Biochemist: The target is a DUF721 domain-containing protein from an Acidobacteriota bacterium: MKSVGSVLSQFLDRIASDEEIALIFLSELWPQIVGKDLASKSRPLALRDKRLLLTVPSEIWAKELTQLREMLVHAVNKHWDLSLIEKIDFEVRT

The starting binder is a nanobody, numbered sequentially: QVQLQESGGGLVQAGGSLRLSCAASERTLSLYLVGWFRQGPGKEREFAAAISASGGNTYYADSVKGRFTISRDNDKNTVYLQMNSLKPDDTAVYYCAAVNTAIEEVHNRLLLYSYWGQGTQVTVSS

Predicted structure:
């Protein structure tokens, strides 16, 4: 039977190598990654080539979260201890 | 939902001290980054101080650094702002605010706070 550390490593390798799987876990864990209040105003929509697209409810929120872009990238990557994303883009959806 | 109530405001002589409290009634405030903002006469609401949910990190505006101390008491579900060496320029309505965030860099961004108190007046006479 594999150790807990070995199973976790294989799981993280899967997330790092498959952006469709990564997006599913980013979406499911978004409140834990950024906190419940920021997660109520942002939602992962797509991930391609390490670019994460977030929906936000207005241009005001897009502007505010743009100022936090580097911190959001850090929070995502720190959550997984991976270089999962490099950039974040925003799309306004009401 | 978090309902916030400030208390401890009042009239004080310059050089004096006040302690403001921000209490929540229904949910544990320990899950929240809590900030104090203030709005002086004819001015925009501005950041004063904030404390992380864990209490491990505190943040201060330059104008209050060294004079104000923010703290939290998890048992009382309350955040405090100790204000020392008060100046007439500290005269303002003081608001507490809370946000559930893993991103502490929101601490001075008024628009990103989710819950707000009604405010308490602090008046510093010369």
């Amino acid at each position: 039977m594999k150790s807990v550390g070995s199973v976790l490593s294989q799981f993280l390798d899967r997330i790092a190598s498959d952006e469709e799987i990564a997006l599913i876990f980013l979406s499911e864990l978004w409140p834990q990654i950024v906190g419940k209040d920021l997660a109520s105003k942002s939602r992962p929509l797509a991930l391609r080539d390490k670019r994460l697209l977030l929906t936000v409810p207005s241009e005001i929120w897009a502007k505010e979260l743009t100022q936090l872009r580097e911190m959001l990238v850090h929070a995502v990557n720190k959550h997984w201890d991976l270089s999962l994303i490099e950039k974040i883009d925003f799309e306004v959806r009401t | 939902q978090v309902q916030l109530q400030e208390s401890g405001g009042g009239l004080v002589q310059a050089g004096g001290s006040l302690r403001l409290s921000c209490a929540a009634s229904e949910r544990t405030l320990s899950l929240y980054l809590v900030g104090w903002f203030r709005q002086g006469p004819g001015k925009e609401r501005e950041f004063a101080a904030a404390i992380s949910a864990s209490g491990g990190n505190t943040y201060y505006a330059d104008s209050v650094k060294g004079r104000f101390t923010i703290s939290r008491d998890n048992d009382k579900n309350t955040v405090y702002l100790q204000m020392n060496s008060l100046k007439p320029d500290d005269t303002a309505v003081y608001y507490c605010a809370a946000v559930n965030t893993a991103i502490e860099e929101v601490h001075n961004r008024l628009l990103l706070y989710s819950y707000w108190g009604q405010g308490t007046q602090v008046t510093v006479s010369s």

How does it sit?

Structural biologist: Its CDR3 lies against a mostly helical patch. Binder N100 and A102 hydrogen-bond to the target's backbone, I103 rests on target V34, L38 and L72, and R109 forms a salt bridge with target E64. These structures and binding effects are computed estimates that still need experimental testing.

Biochemist: Might the CDR3 mutant T101V, L111R be expected to bind more poorly?

Structural biologist: Yes, far more poorly, with no reliable pose. T101 only grazes the target, while L111 lies against target E64. Arginine could in principle pair with that glutamate, so the contacts leave this unexplained.

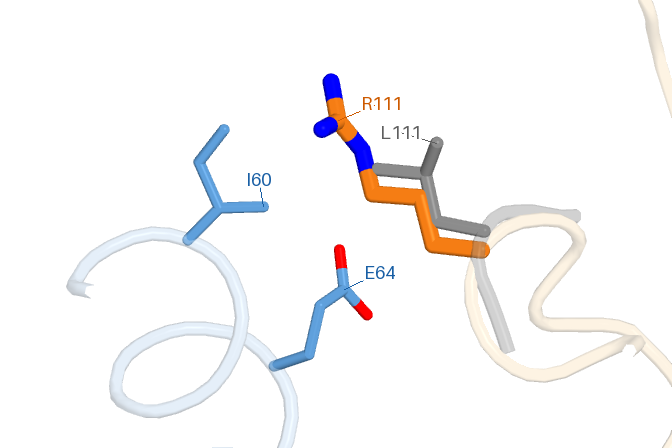
L111R near target I60 and E64, with the old side chain gray, the new one orange and target residues blue. Dashes in these pictures mark polar contacts in a single prediction; the text counts only contacts that most of the models share.

Biochemist: Tell me if N100R with L112W, both in CDR3, compromises binding.

Structural biologist: Severely, the prediction says, and the pose becomes uncertain. N100 hydrogen-bonds to target K36 and D37, and L112 touches target W61 and E64. Arginine may be repelled by the lysine, or tryptophan may be too bulky.

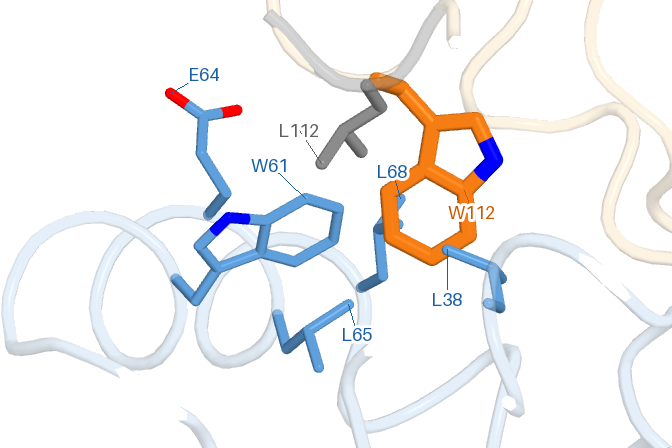
L112W overlaid on the parent's pose, near target L38, W61, E64, L65 and L68.

Biochemist: What happens when CDR3 carries R109L and S114N?

Structural biologist: Predicted binding deteriorates sharply, leaving no dependable pose. Leucine cannot make the salt bridge to target E64, and asparagine may not reproduce serine's hydrogen bond to target D37.

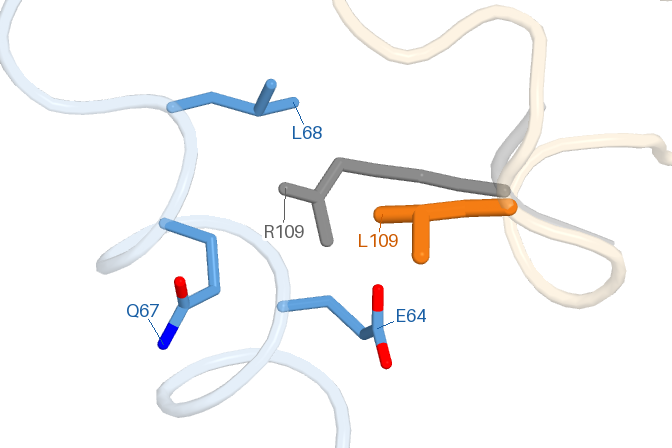
R109L overlaid on the parent's pose, near target E64, Q67 and L68.

Biochemist: What do L112K and Y115F in CDR3 do to affinity?

Structural biologist: They greatly lower computed affinity, and placement is unreliable. Y115 only brushes target D37, so I suspect the lysine, which puts a charge where leucine meets target W61.

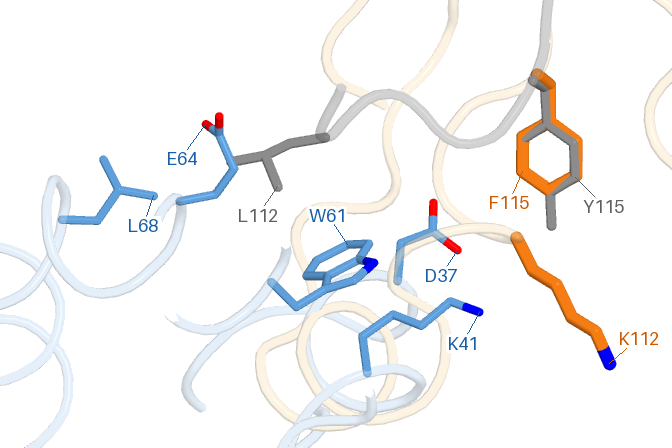
L112K and Y115F overlaid on the parent's pose, near target D37, K41, W61, E64 and L68.

Biochemist: Relative to the parent sequence, would R109P with L111S in CDR3 raise or lower binding?

Structural biologist: Lower it greatly, by prediction, with no convincing pose. Both original residues contact target E64. Proline removes the charge and constrains the backbone, while serine offers less packing surface.

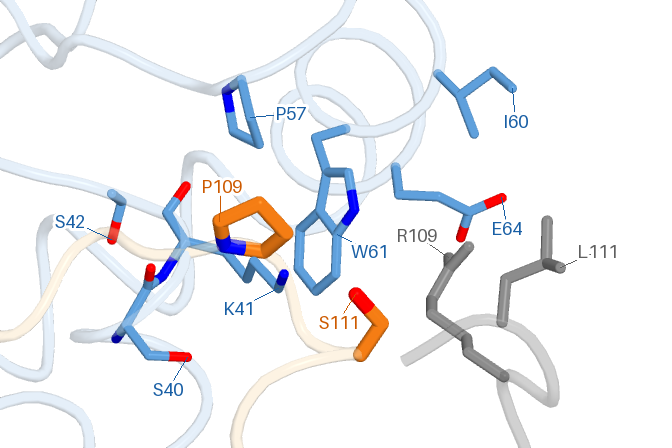
R109P and L111S overlaid on the parent's pose, near target I60, W61 and E64.

Biochemist: Might Y32R in CDR1 with N100K in CDR3 weaken binding?

Structural biologist: Yes, much poorer binding is expected, and no pose is trustworthy. Binder Y32 hardly reaches target D37. Lysine replaces a hydrogen-bonding amide with a positive charge beside target K36, plausibly the greater cost.

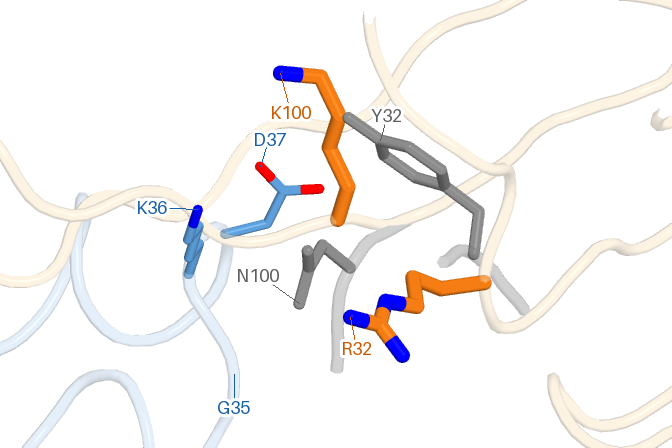
N100K and Y32R overlaid on the parent's pose, near target G35, K36 and D37.

Biochemist: Tell me if A102L and L112Y in CDR3 compromise binding.

Structural biologist: Yes, predicted binding falls. L102 keeps alanine's backbone bond to target V34 and adds target I33. Y112 reaches beyond target W61 and E64 to L38, L65 and L68, and hydrogen-bonds to E64's backbone. However, binder R109 loses its packing on target Q67 and L68. That loss, or a hydroxyl among leucines, may outweigh the gains.

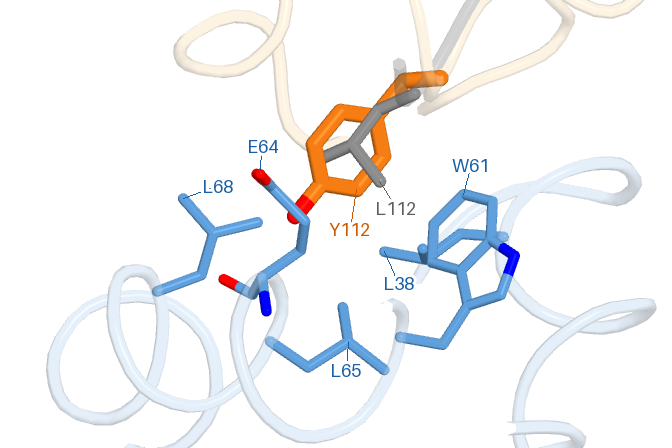
L112Y among target L38, W61, E64, L65 and L68.

Biochemist: What happens with T101N and A102V in CDR3?

Structural biologist: Modelled binding deteriorates badly, without a credible pose. Both positions adjoin target V34, and valine's branching might disturb the backbone hydrogen bond that A102 makes there.

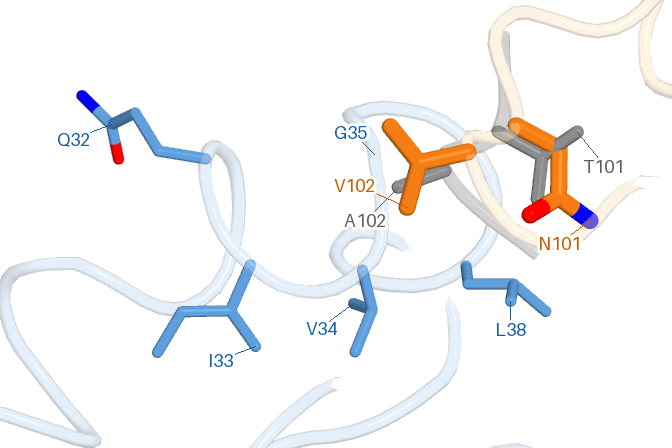
A102V and T101N near target Q32, I33, V34, G35 and L38.

Biochemist: What do A102N and L112F in CDR3 do to affinity?

Structural biologist: They raise predicted affinity, so this becomes the parent sequence. N102 keeps the bond to target V34 and adds one to target Q32's backbone. F112 reaches the same target leucines as tyrosine did, without a hydroxyl to accommodate. Binder L111 gains target I60 and W61, though I103 loses target L38. Either mutation could be responsible.

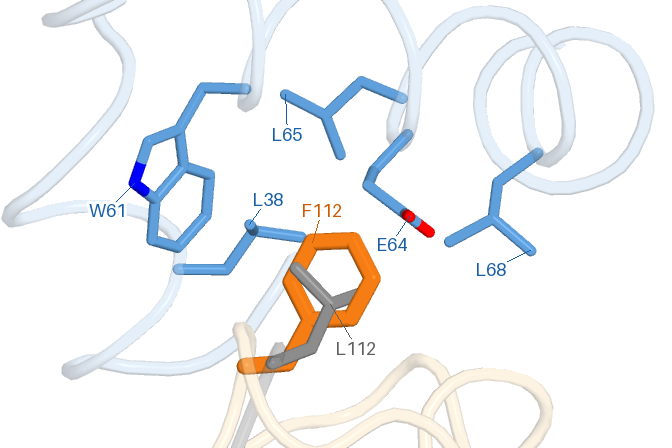
L112F among target L38, W61, E64, L65 and L68.

Biochemist: Would T101S with Y115F in CDR3 raise or lower binding?

Structural biologist: Neither; predicted binding stays about level, and the parent sequence stands. T101 now hydrogen-bonds to target V34's backbone, whereas serine only skims the surface. F115 brushes target D37 as tyrosine does. Neither that bond nor the tyrosine hydroxyl seems essential.

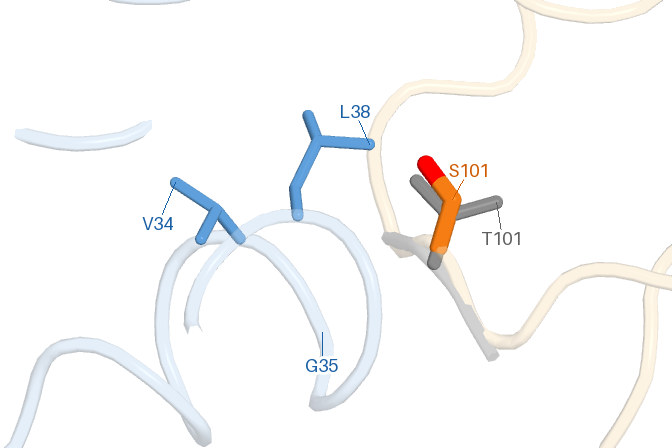
T101S near target V34, G35 and L38.

Biochemist: Might the CDR3 mutant V99I, S114A bind more poorly?

Structural biologist: No, it is expected to bind better, and both mutations carry forward. The longer I99 keeps target D37 and reaches L38, which binder I103 also regains. S114 no longer hydrogen-bonds to target D37 in the parent, and alanine preserves its packing. Snugger nonpolar contact may explain the gain.

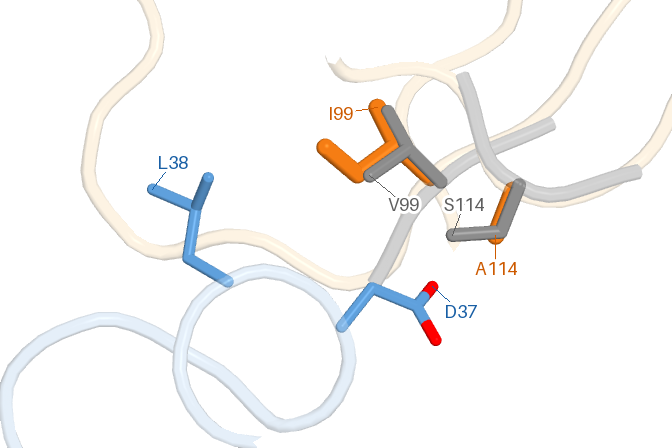
V99I and S114A near target D37 and L38.

Biochemist: Tell me if T101I with L111W in CDR3 compromises binding.

Structural biologist: Yes, heavily in the prediction, with no secure pose. Isoleucine lacks threonine's hydrogen-bonding hydroxyl, and tryptophan may crowd the spot where leucine meets target I60, W61 and E64.

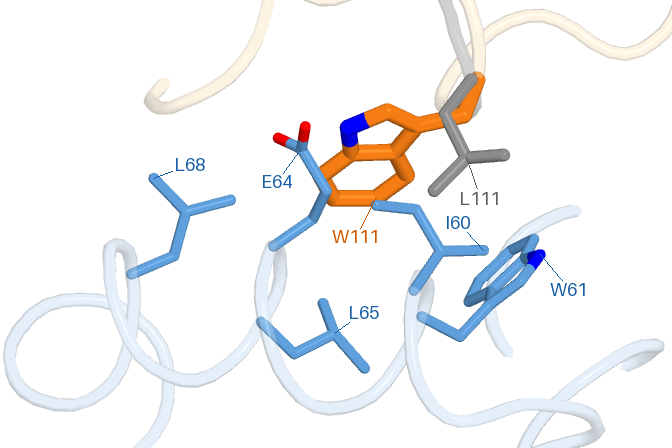
L111W overlaid on the parent's pose, near target I60, W61, E64, L65 and L68.

Biochemist: What happens when CDR3 carries N100F and I103V?

Structural biologist: Computed binding drops steeply, and the pose is doubtful. Phenylalanine's side chain cannot hydrogen-bond to target K36's backbone, and valine shortens the side chain resting on target V34, L38 and L72.

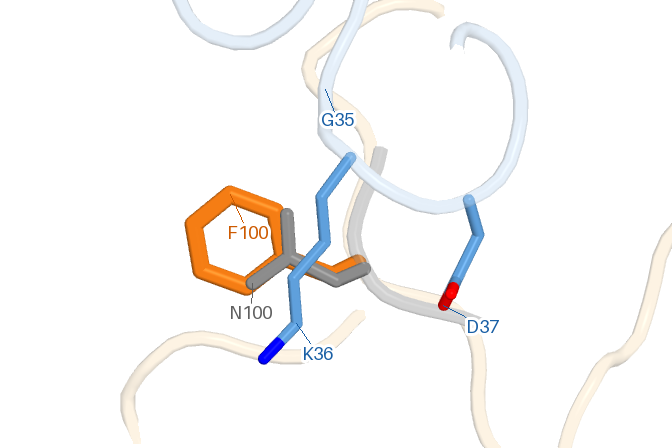
N100F near target G35, K36 and D37.

Biochemist: What do N100R and N102H in CDR3 do to affinity?

Structural biologist: They lower predicted affinity greatly. H102 retains asparagine's hydrogen bonds and touches more of the target. R100 keeps its backbone bonds but loses the side-chain bond to target K36 and sits near that lysine's positive charge. Since phenylalanine also fares badly, losing the amide may matter beyond any repulsion.

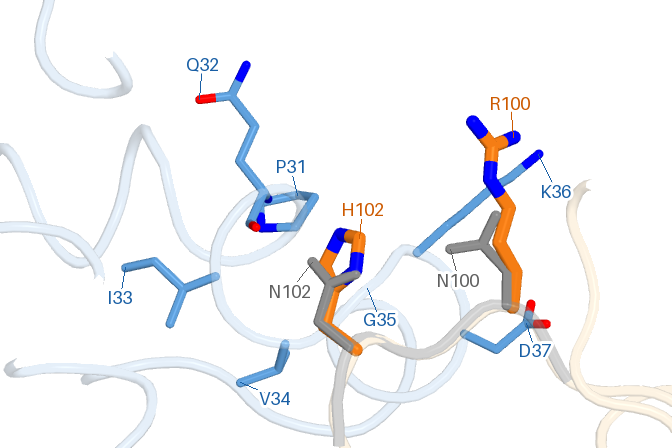
N102H and N100R along target P31 through D37.

Biochemist: Would Y32N in CDR1 with Y115R in CDR3 raise or lower binding?

Structural biologist: Lower it, according to the prediction. Both tyrosines just brush target D37. N32 still does, while R115 makes no lasting contact despite its complementary charge. Such faint contacts don't explain the decline.

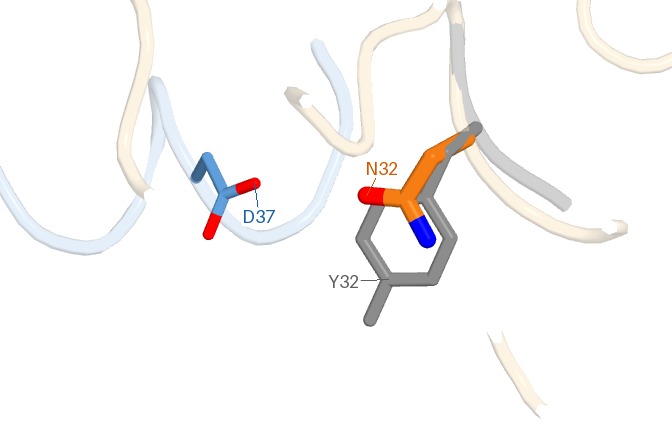
Y32N near target D37.

Biochemist: Might the CDR3 mutant E105D, L110P bind more poorly?

Structural biologist: No, better binding is expected, making this the parent sequence. D105 rests on target M71 as glutamate does, and position 110 has no persistent contact either way. Proline might stiffen the loop favorably, but the contacts show no cause.

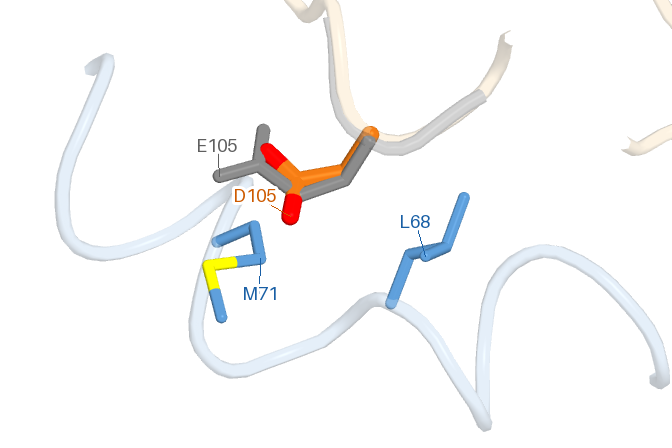
E105D near target L68 and M71.

Biochemist: Tell me if V106S with Y115I in CDR3 compromises binding.

Structural biologist: Yes, a large loss is predicted, with no reliable pose. V106 lightly touches target L38 and L68, a greasy setting that may suit serine poorly. Isoleucine also removes the ring beside target D37.

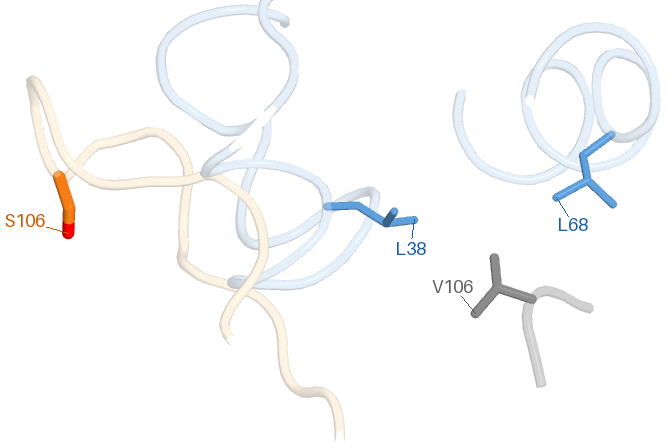
V106S overlaid on the parent's pose, near target L38 and L68.

Biochemist: What happens with V106S and H107W in CDR3?

Structural biologist: Predicted binding deteriorates greatly. S106 loses valine's light touch on the target leucines, and position 107 has no sustained contact with either side chain. V106S is common to two poor mutants, making it the likelier cause.

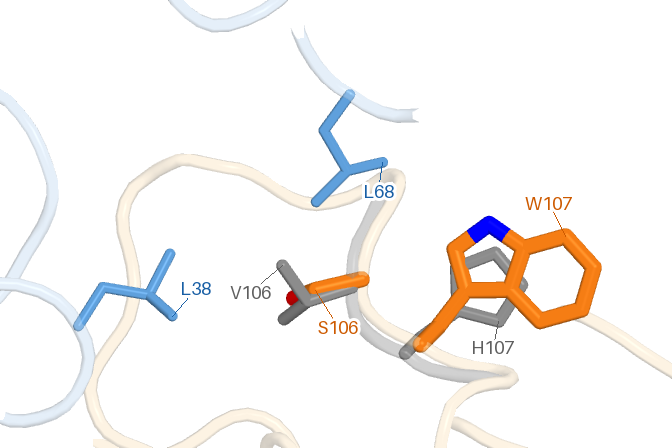
V106S and H107W near target L38 and L68.

Biochemist: Which design is best overall?

Structural biologist: The one with V99I, A102N, E105D, L110P, L112F and S114A. It has a confidently modelled interface and is predicted to bind far better than the start: QVQLQESGGGLVQAGGSLRLSCAASERTLSLYLVGWFRQGPGKEREFAAAISASGGNTYYADSVKGRFTISRDNDKNTVYLQMNSLKPDDTAVYYCAAINTNIEDVHNRPLFYAYWGQGTQVTVSS

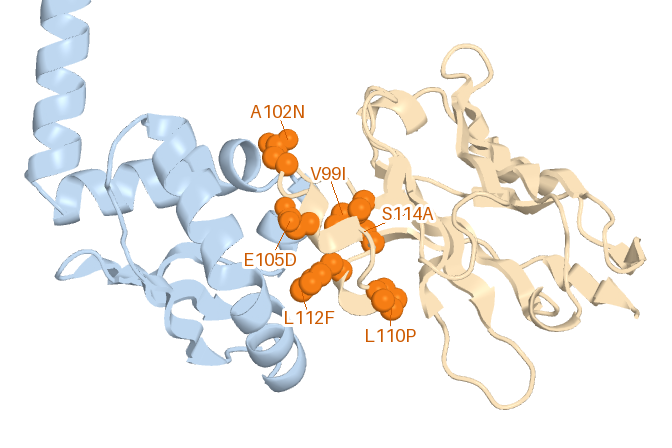
The final complex, with the target pale blue, the binder pale orange and side chains that differ from the start as orange spheres.

Biochemist: What does this target want from a binder?

Structural biologist: The predictions favor a CDR3 that hydrogen-bonds along the target's backbone from Q32 to D37, using asparagines at binder 100 and 102, with threonine or serine between. They favor nonpolar side chains on the neighboring hydrophobic patch: I103 on target V34, L38 and L72, L111 on target I60 and W61, and F112 against target W61, L38, L65 and L68. Binder R109 supplies the charge for target E64, I99 and A114 flank target D37, and D105 meets target M71. Valine at 106 and proline at 110 seem worth keeping despite little or no contact.

They disfavor large or positive residues at binder 100, replacing R109 or L111, serine at 106, and lysine, tyrosine or tryptophan at 112. Because the mutations come in pairs, each single-position preference remains an inference.